An asparagine sits amid hydrophobic side chains and glycines on a helical surface bordered by lysines and an arginine. This is the site on our target, a DUF86 domain-containing protein from the Patescibacteria group, and the binder is a nanobody.

Target sequence: MTAAKYTLATHLNHLRQFTKKQKEYQKKVSQKTFLTDEMAQDALLKSLERVLESVITISNMIIAEEDFKKPETKQNAFEILASEKVITKILSKKLEGVAGFRNILIHDYIDLNLKLAYRNAVKSMPVFDEFSKQIARHIKKS

Starting nanobody: QVQLVESGGGLVQPGRSLRLSCAASGYSLSYKLVAWYRQAPGKQRELVASIGIFDDTDYADSVKGRFTISRDNGKNTVYLQMNSLKPEDTAVYYCNVRGTGYWGQGTQVTVSS

Modelled complex:
């Protein structure tokens, strides 16, 4: 196993741990509690942010290691991985959606729909699980 | 160049229906948080309906049960079906892709008794 593959596998393991912790928080924090308890809001949303940051880190590591950079395009990291067939196009679109949702949570608090935010956080977990699967397949194959 | 174009507004009698469209060009509405807002003269803009990145929906209490937001990815369009319209629904309706600053120019809905 190359040093690059070992490092990537370590980051994948951390992503799985962060996703597990987020799922545990979602079991402890009901929608009702999320809507009314600012500490619960901060804990659940910060934990979700950590998961997404791990996904982005892994994506950038693969792009750098495989030299996928395309200076003449304005593709984001997920689009690059999809074009190189590391992840599916559908997964790439879902990840873009989740990343945009996280940006809304950080920057658009004036008119934030907290009920929708909670539901989208819960529905994002299968997206992260699928990313983990497709990255594991990439590591095994290379 | 991103454009959002609202259409489907008009003058209708109370109790009637309208369907608003928000068509996007230069930007995909798939897996995006899209919202309809409305603003009556002299009032603050208010959130009417939202569709989440996985098509879950939410509504203001004043329109719940009467309005339905939906998305057609094939037409790159988000809709607002407005049933049982009331004079209080009179406003300019705007669509917005949350987190992007992308807004349409608005479409006027007038419900006159």
């Amino acid at each position: 196993m190359t040093a690059a593959k070992y490092t990537l596998a370590t980051h994948l393991n951390h992503l799985r741990q962060f996703t597990k912790k987020q799922k545990e928080y979602q079991k402890k924090v009901s929608q009702k509690t999320f809507l009314t308890d600012e500490m619960a809001q901060d804990a659940l949303l910060k934990s979700l942010e950590r998961v997404l940051e791990s996904v982005i880190t892994i994506s950038n590591m693969i792009i750098a290691e495989e030299d996928f950079k395309k200076p003449e395009t304005k593709q984001n990291a997920f689009e690059i991985l999809a074009s190189e067939k590391v992840i599916t196009k559908i997964l790439s679109k879902k990840l873009e959606g989740v990343a945009g949702f996280r940006n809304i949570l950080i920057h658009d608090y004036i008119d934030l729909n907290l009920k929708l935010a909670y539901r989208n956080a819960v529905k994002s977990m299968p997206v992260f699980d699928e990313f983990s699967k497709q990255i594991a397949r990439h590591i095994k194959k290379s | 160049q991103v454009q959002l174009v609202e259409s489907g507004g008009g003058l209708v009698q109370p109790g009637r229906s309208l369907r608003l469209s928000c068509a996007a060009s230069g930007y995909s509405l798939s897996y995006k948080l899209v919202a309809w807002y409305r603003q009556a003269p002299g009032k603050q803009r208010e959130l009417v309906a939202s569709i989440g990145i996985f098509d879950d929906t939410d509504y203001a209490d004043s329109v719940k049960g009467r309005f339905t937001i939906s998305r057609d990815n094939g037409k790159n369009t988000v809709y607002l079906q407005m049933n049982s319209l009331k004079p209080e629904d009179t406003a300019v309706y705007y669509c917005n892709v949350r987190g992007t600053g992308y807004w349409g120019q608005g479409t006027q809905v007038t419900v006159s008794s």

All structures and effects on binding described here come from computation, and none from experiment. Numbering runs sequentially along each chain and follows no antibody scheme. Each variant is made from, and compared with, the best design so far, called the parent sequence.

What happens with p.Ser28Asp, at a binder CDR1 serine that has no lasting contact with the target? The modelled interface improves, and the mutation is carried forward. Asp28 forms a salt bridge with target Lys93, so the gain probably comes from giving that positive charge a partner.

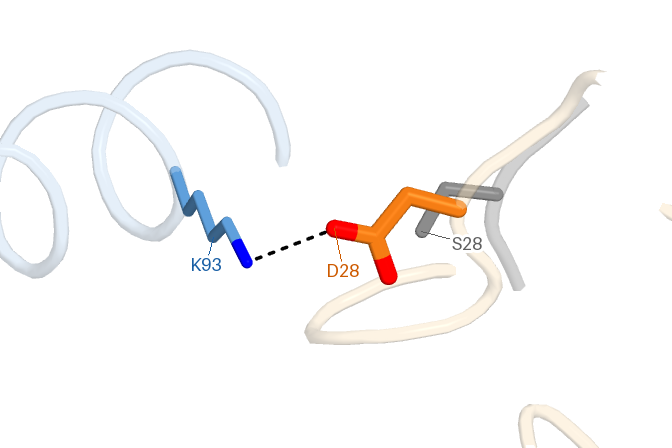
The mutation p.Ser28Asp is shown near target Lys93, with the old side chain gray, the new one orange and the target residue blue. Each close-up shows one of several predicted models, with close polar atoms joined by dashes; some don't hold up in repeat predictions, and the text doesn't count them.

Besides that bridge, the binder has Ile53 against target Gly97, Val98, Phe101 and Asn120, and Asp56 against target Arg119 and Lys123. How does p.Asp28Thr/p.Ile53Pro/p.Asp56Gly fare? It underperforms badly in silico. Thr28 only grazes target Lys93, Pro53 loses target Val98, and Gly56 trades a salt bridge with target Lys123 for a backbone hydrogen bond to Asn120. The lost charge pairs may matter, but no single mutation can be blamed.

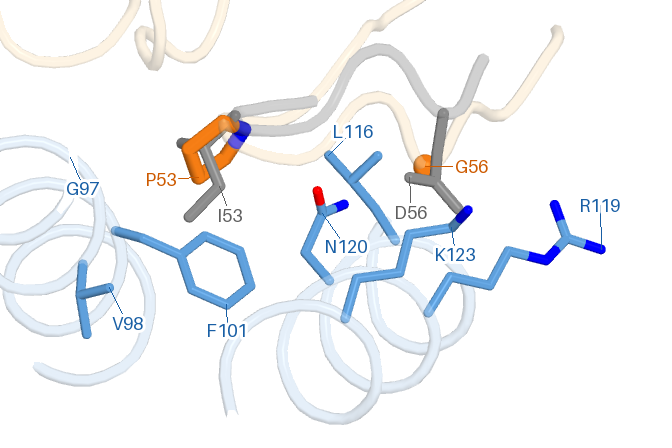
The mutations p.Ile53Pro/p.Asp56Gly appear with target Gly97, Phe101, Asn120 and Lys123.

Binder Tyr31 lies against target Lys93 and Lys94, so what does an acid do there, in p.Tyr31Glu? The modelled interface deteriorates sharply, and the nanobody can no longer be placed reliably. Lysine has a long hydrocarbon stem beneath its charge, and the ring may cover those stems in a way glutamate cannot.

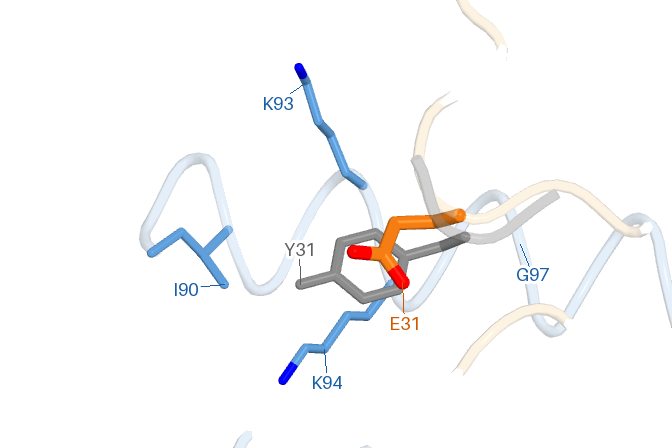
Target Ile90, Lys93, Lys94 and Gly97 surround p.Tyr31Glu.

What about p.Asp28Thr alone, replacing the binder's salt-bridge partner for target Lys93? This variant underperforms in silico. Threonine finds no stable contact, much like the original serine, which suggests that the negative charge is what counts here.

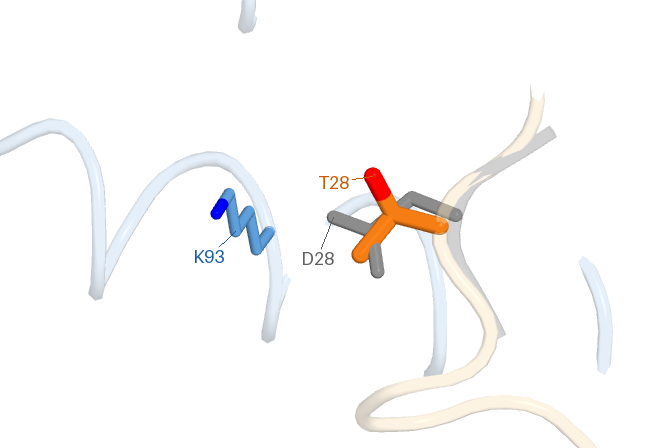
The mutation p.Asp28Thr is drawn beside target Lys93.

Binder Gly52 brushes target Leu116 and Asn120, binder Asp56 pairs with target Lys123, and binder Gly99 in CDR3 skims target Ile104 and Asp108. What follows from p.Gly52Gln/p.Asp56Phe/p.Gly99His? The result is a large deterioration of the modelled interface, with no dependable binding geometry. Every side chain grows, so crowding is plausible, though the individual effects cannot be separated.

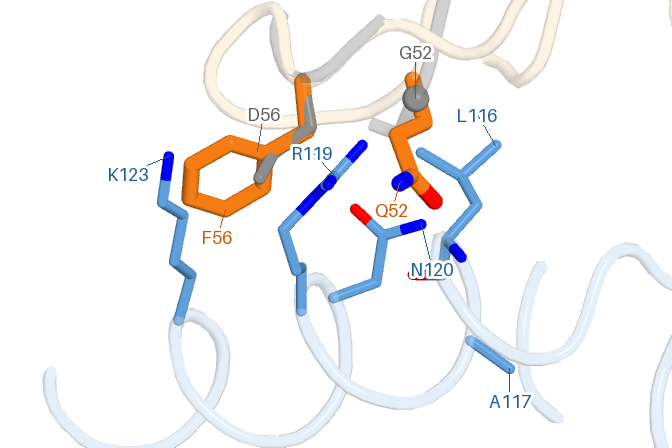
Laid onto the parent's pose, p.Gly52Gln/p.Asp56Phe is shown with target Leu116, Arg119, Asn120 and Lys123.

What if we make p.Tyr31Phe/p.Leu33Glu/p.Phe54Leu, where Tyr31 meets the target lysines, Leu33 rests on target Ile104 and Leu116, and Phe54 covers target Lys123, Ser124 and Val127? In silico, the combination underperforms. Phe31 adds target Ile90 and Glu33 adds a hydrogen bond to target Asn120, but Leu54 retains only target Lys123. Thinner packing, or an acid among hydrophobic neighbours, may outweigh the additions.

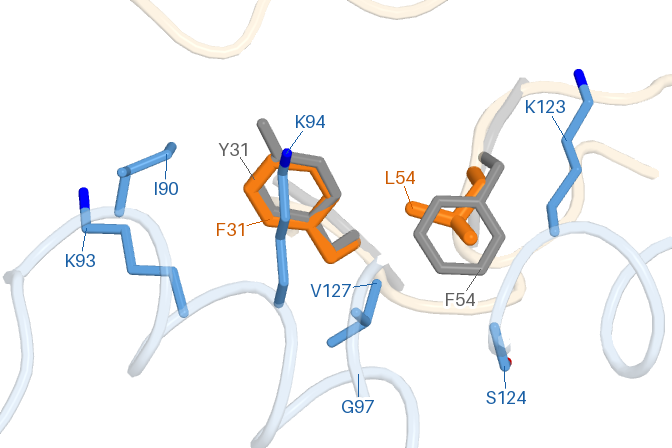
The mutations p.Tyr31Phe/p.Phe54Leu appear with target Ile90, Lys93, Lys94, Lys123 and Val127.

How does the interface respond to p.Gly52Phe, at the CDR2 glycine that lightly touches target Leu116 and Asn120? It deteriorates severely in the model, and no convincing placement emerges. Both variants that enlarge this residue end that way, so the glycine probably leaves room for the loop to approach the target or adopt its shape.

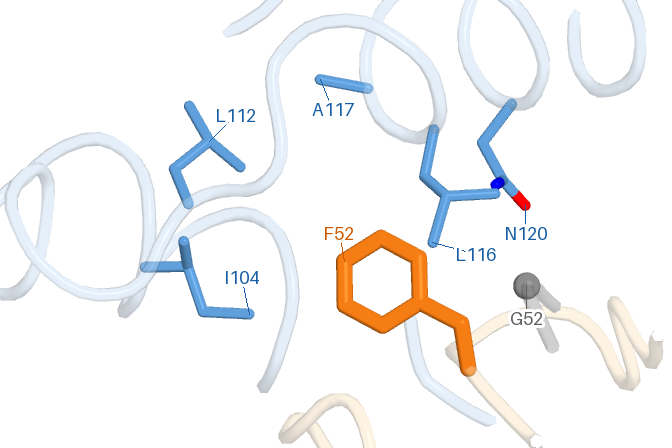
Target Ile104, Leu112, Leu116, Ala117 and Asn120 frame p.Gly52Phe.

Binder Ile53 contacts target Gly97, Val98 and Phe101, and its backbone bonds to target Asn120. What does the polar replacement p.Ile53Asn do? The modelled interface holds about level, and the parent sequence stays. Asn53 makes new hydrogen bonds to the backbone of target Gly97 and to Asn120, which may offset the hydrophobic packing it gives up.

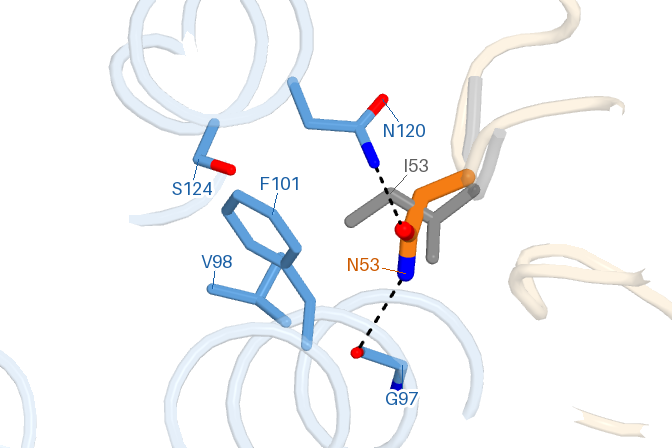
The mutation p.Ile53Asn is shown among target Gly97, Val98, Phe101 and Asn120.

And p.Phe54Leu by itself, at the ring that lies on target Lys123, Ser124 and Val127? The variant underperforms by a wide margin in silico and has no reliable pose. Hydrophobicity alone seems insufficient without the broad, flat ring. The contacts do not explain why the earlier combination containing Leu54 suffers less.

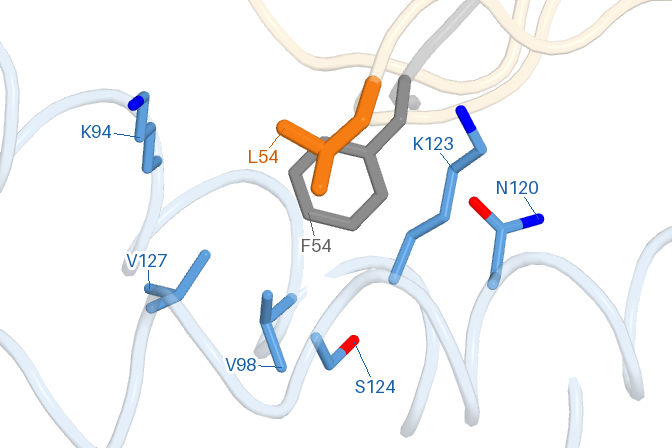
Target Val98, Lys123, Ser124 and Val127 are drawn around p.Phe54Leu.

Binder Leu33 touches target Ile104 and Leu116, Ile53 the patch around target Val98, and Phe54 the patch around target Ser124. Where does p.Leu33Phe/p.Ile53Pro/p.Phe54Met lead? The modelled interface deteriorates greatly. Phe33 gains target Phe101, but Pro53 loses target Val98 and Asn120, while Met54 bonds to Asn120 through its backbone and loses target Ser124. Removing the ring at 54 is a plausible cause, though this variant does not isolate it.

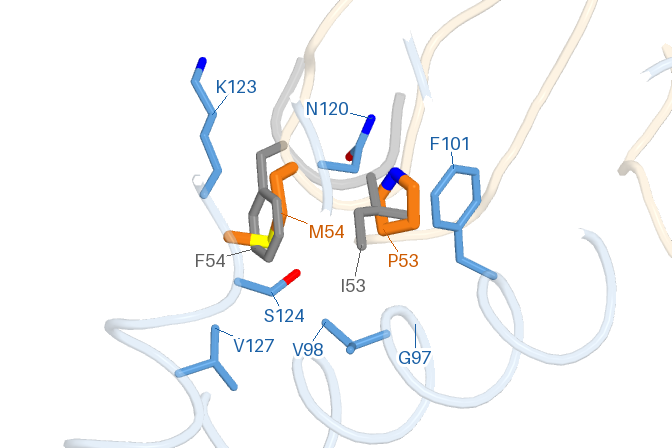
The mutations p.Ile53Pro/p.Phe54Met appear with target Gly97, Phe101, Asn120, Lys123 and Val127.

What comes of p.Asp56Thr, given that the aspartate leans on target Arg119 and forms a salt bridge with target Lys123? It underperforms the parent sequence in silico. Thr56 touches only target Arg119, so it apparently surrenders the charge pair without supplying anything in return.

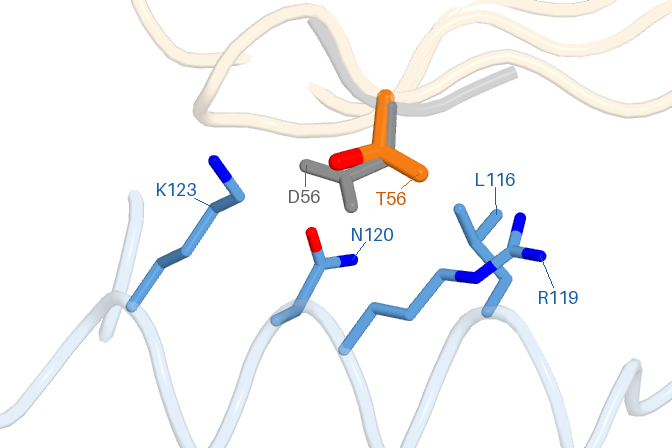
The mutation p.Asp56Thr sits beside target Leu116, Arg119, Asn120 and Lys123.

Binder Phe54 neighbours a positive charge, target Lys123, as well as Ser124 and Val127, so how does p.Phe54Asp do? The modelled interface deteriorates steeply, leaving no trustworthy pose. A short carboxylate presumably cannot cover this patch, and it is costly to remove from water.

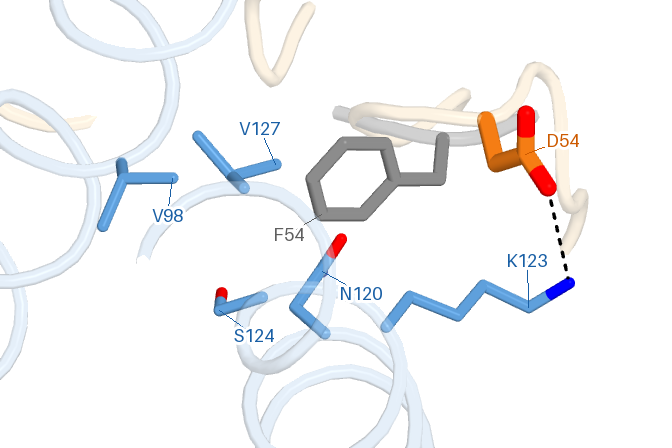
Target Val98, Asn120, Lys123, Ser124 and Val127 surround p.Phe54Asp.

What if the ring against target Lys93 and Lys94 becomes a small neutral amide, in p.Tyr31Asn? This variant underperforms in silico. Asn31 still touches the same lysines, but probably covers less of them.

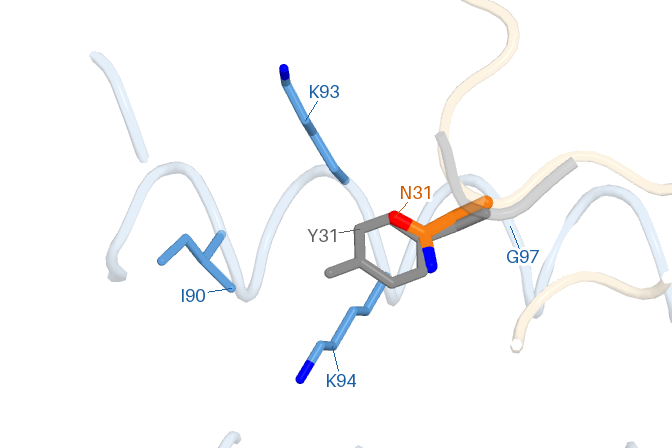
The mutation p.Tyr31Asn is drawn with target Ile90, Lys93, Lys94 and Gly97.

And if that same tyrosine on the target lysines becomes a flexible hydrophobic residue, in p.Tyr31Met? Here the modelled interface deteriorates heavily. Met31 keeps the lysine contacts, while binder Asp56 loses its packing against target Arg119 and Lys123. A rigid ring at 31 may help seat the nanobody as a whole.

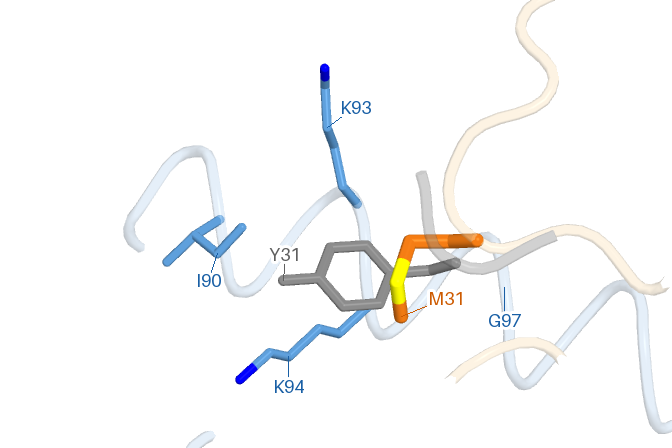
Target Ile90, Lys93, Lys94 and Gly97 are shown around p.Tyr31Met.

Binder Leu33 in CDR1 rests on target Ile104 and Leu116. What is the effect of p.Leu33Trp? The variant outperforms in silico and becomes the parent sequence. Trp33 keeps those contacts and also reaches target Phe101, Leu112 and Ala117. The large indole seems to fill a hydrophobic space that leucine occupies only in part.

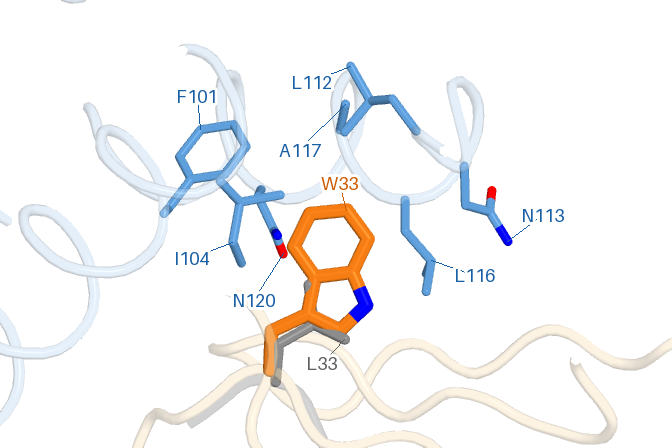
The mutation p.Leu33Trp appears among target Phe101, Ile104, Leu112, Leu116 and Ala117.

In the binder's CDR2, Ile53 meets target Gly97, Val98, Phe101 and Asn120, Asp56 now bridges to target Arg119 and Lys123, and Asp58 hydrogen-bonds to target Asn113 and touches Leu116. How does p.Ile53Pro/p.Asp56Gly/p.Asp58Ala compare? The modelled interface improves, and all three mutations are kept. Pro53 lies against target Gly97 and Asn120, the Gly56 backbone bonds to that asparagine, and Ala58 nestles against target Leu112, Lys115 and Leu116. Binder Trp33 exchanges target Leu112 and Ala117 for Gly100, Asn120 and a hydrogen bond to the Gly97 backbone.

Smaller side chains may permit a closer fit, though the credit belongs to the set. Pro53 and Gly56 also occur in the much poorer variant with Thr28, Leu33 and Asp58, so their value probably depends on their company.

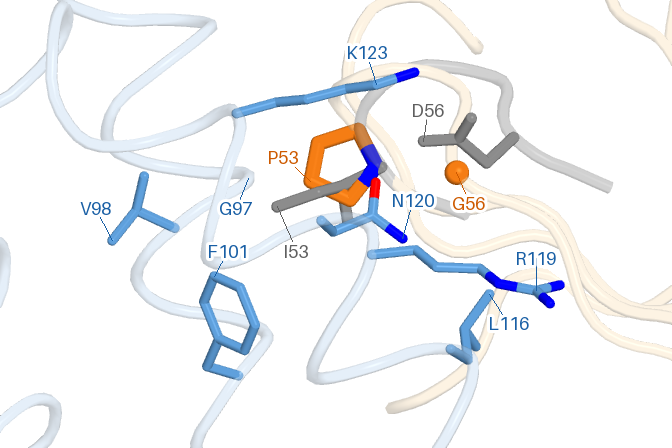
The mutations p.Ile53Pro/p.Asp56Gly are shown with target Gly97, Arg119, Asn120 and Lys123.

With binder Pro53 against target Gly97 and Asn120, what does p.Pro53Asn bring? In silico it underperforms. Asn53 hydrogen-bonds to those same residues, but the nanobody shifts: binder Lys32 gains a salt bridge with target Glu96, while binder Leu47 and Ser50 leave target Leu112 and Leu116. Since asparagine matches isoleucine in the earlier background, the loss may reflect this remodelled loop's reliance on proline's rigidity.

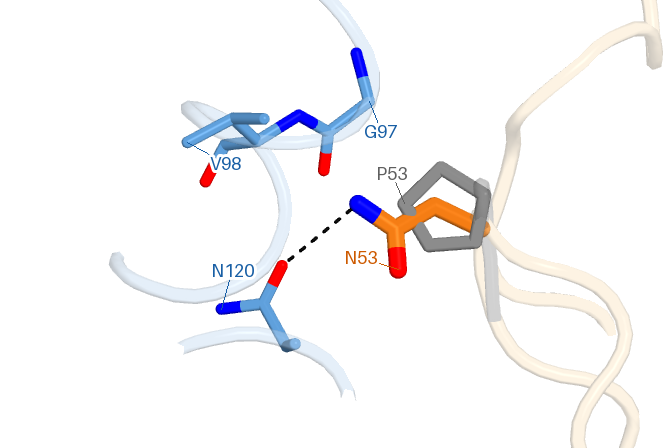
Target Gly97, Val98 and Asn120 are drawn beside p.Pro53Asn.

Binder Gly56 bonds to target Asn120 through its backbone, so what happens when p.Gly56Ser adds a side chain? The modelled interface deteriorates drastically. Ser56 touches target Arg119 and hydrogen-bonds to target Lys123, but target Asn120 loses its bonds to the binder backbone at 54 and 56, along with its packing against Pro53. Glycine likely allows a conformation or close approach that serine hinders.

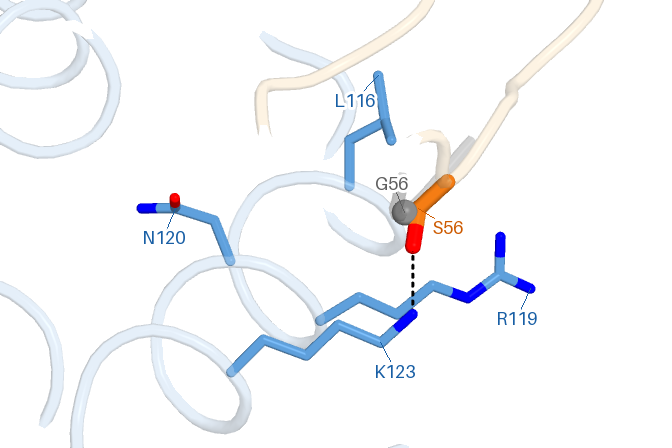
The mutation p.Gly56Ser appears with target Leu116, Arg119, Asn120 and Lys123.

The best design overall carries p.Ser28Asp/p.Leu33Trp/p.Ile53Pro/p.Asp56Gly/p.Asp58Ala. It far outperforms the starting nanobody in silico, and its interface is predicted with confidence.

Final nanobody: QVQLVESGGGLVQPGRSLRLSCAASGYDLSYKWVAWYRQAPGKQRELVASIGPFDGTAYADSVKGRFTISRDNGKNTVYLQMNSLKPEDTAVYYCNVRGTGYWGQGTQVTVSS

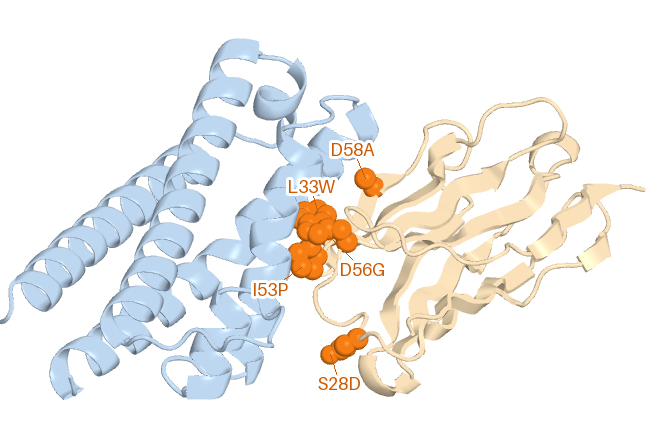
The whole final complex is shown with the target pale blue, the binder pale orange and the side chains that differ from the start as orange spheres.

What, then, does this target want from a binder? The predictions favor an aromatic core: tyrosine at binder position 31 against target Lys93 and Lys94, tryptophan at 33 over target Phe101, Ile104 and Leu116, and phenylalanine at 54 on target Lys123, Ser124 and Val127. At the edge, they favor aspartate at binder position 28 to pair with target Lys93. Alongside these, they prefer a compact CDR2 with Pro53, Gly56 and Ala58 taken together, its backbone hydrogen-bonded to target Asn120 and Arg119.

The predictions argue against bulk at binder position 52, against even a serine at 56 once the loop is compact, and against giving up the rings at 31 and 54. Acids in place of those rings fare especially poorly despite the nearby target lysines, so added negative charge is best placed where it costs no aromatic packing.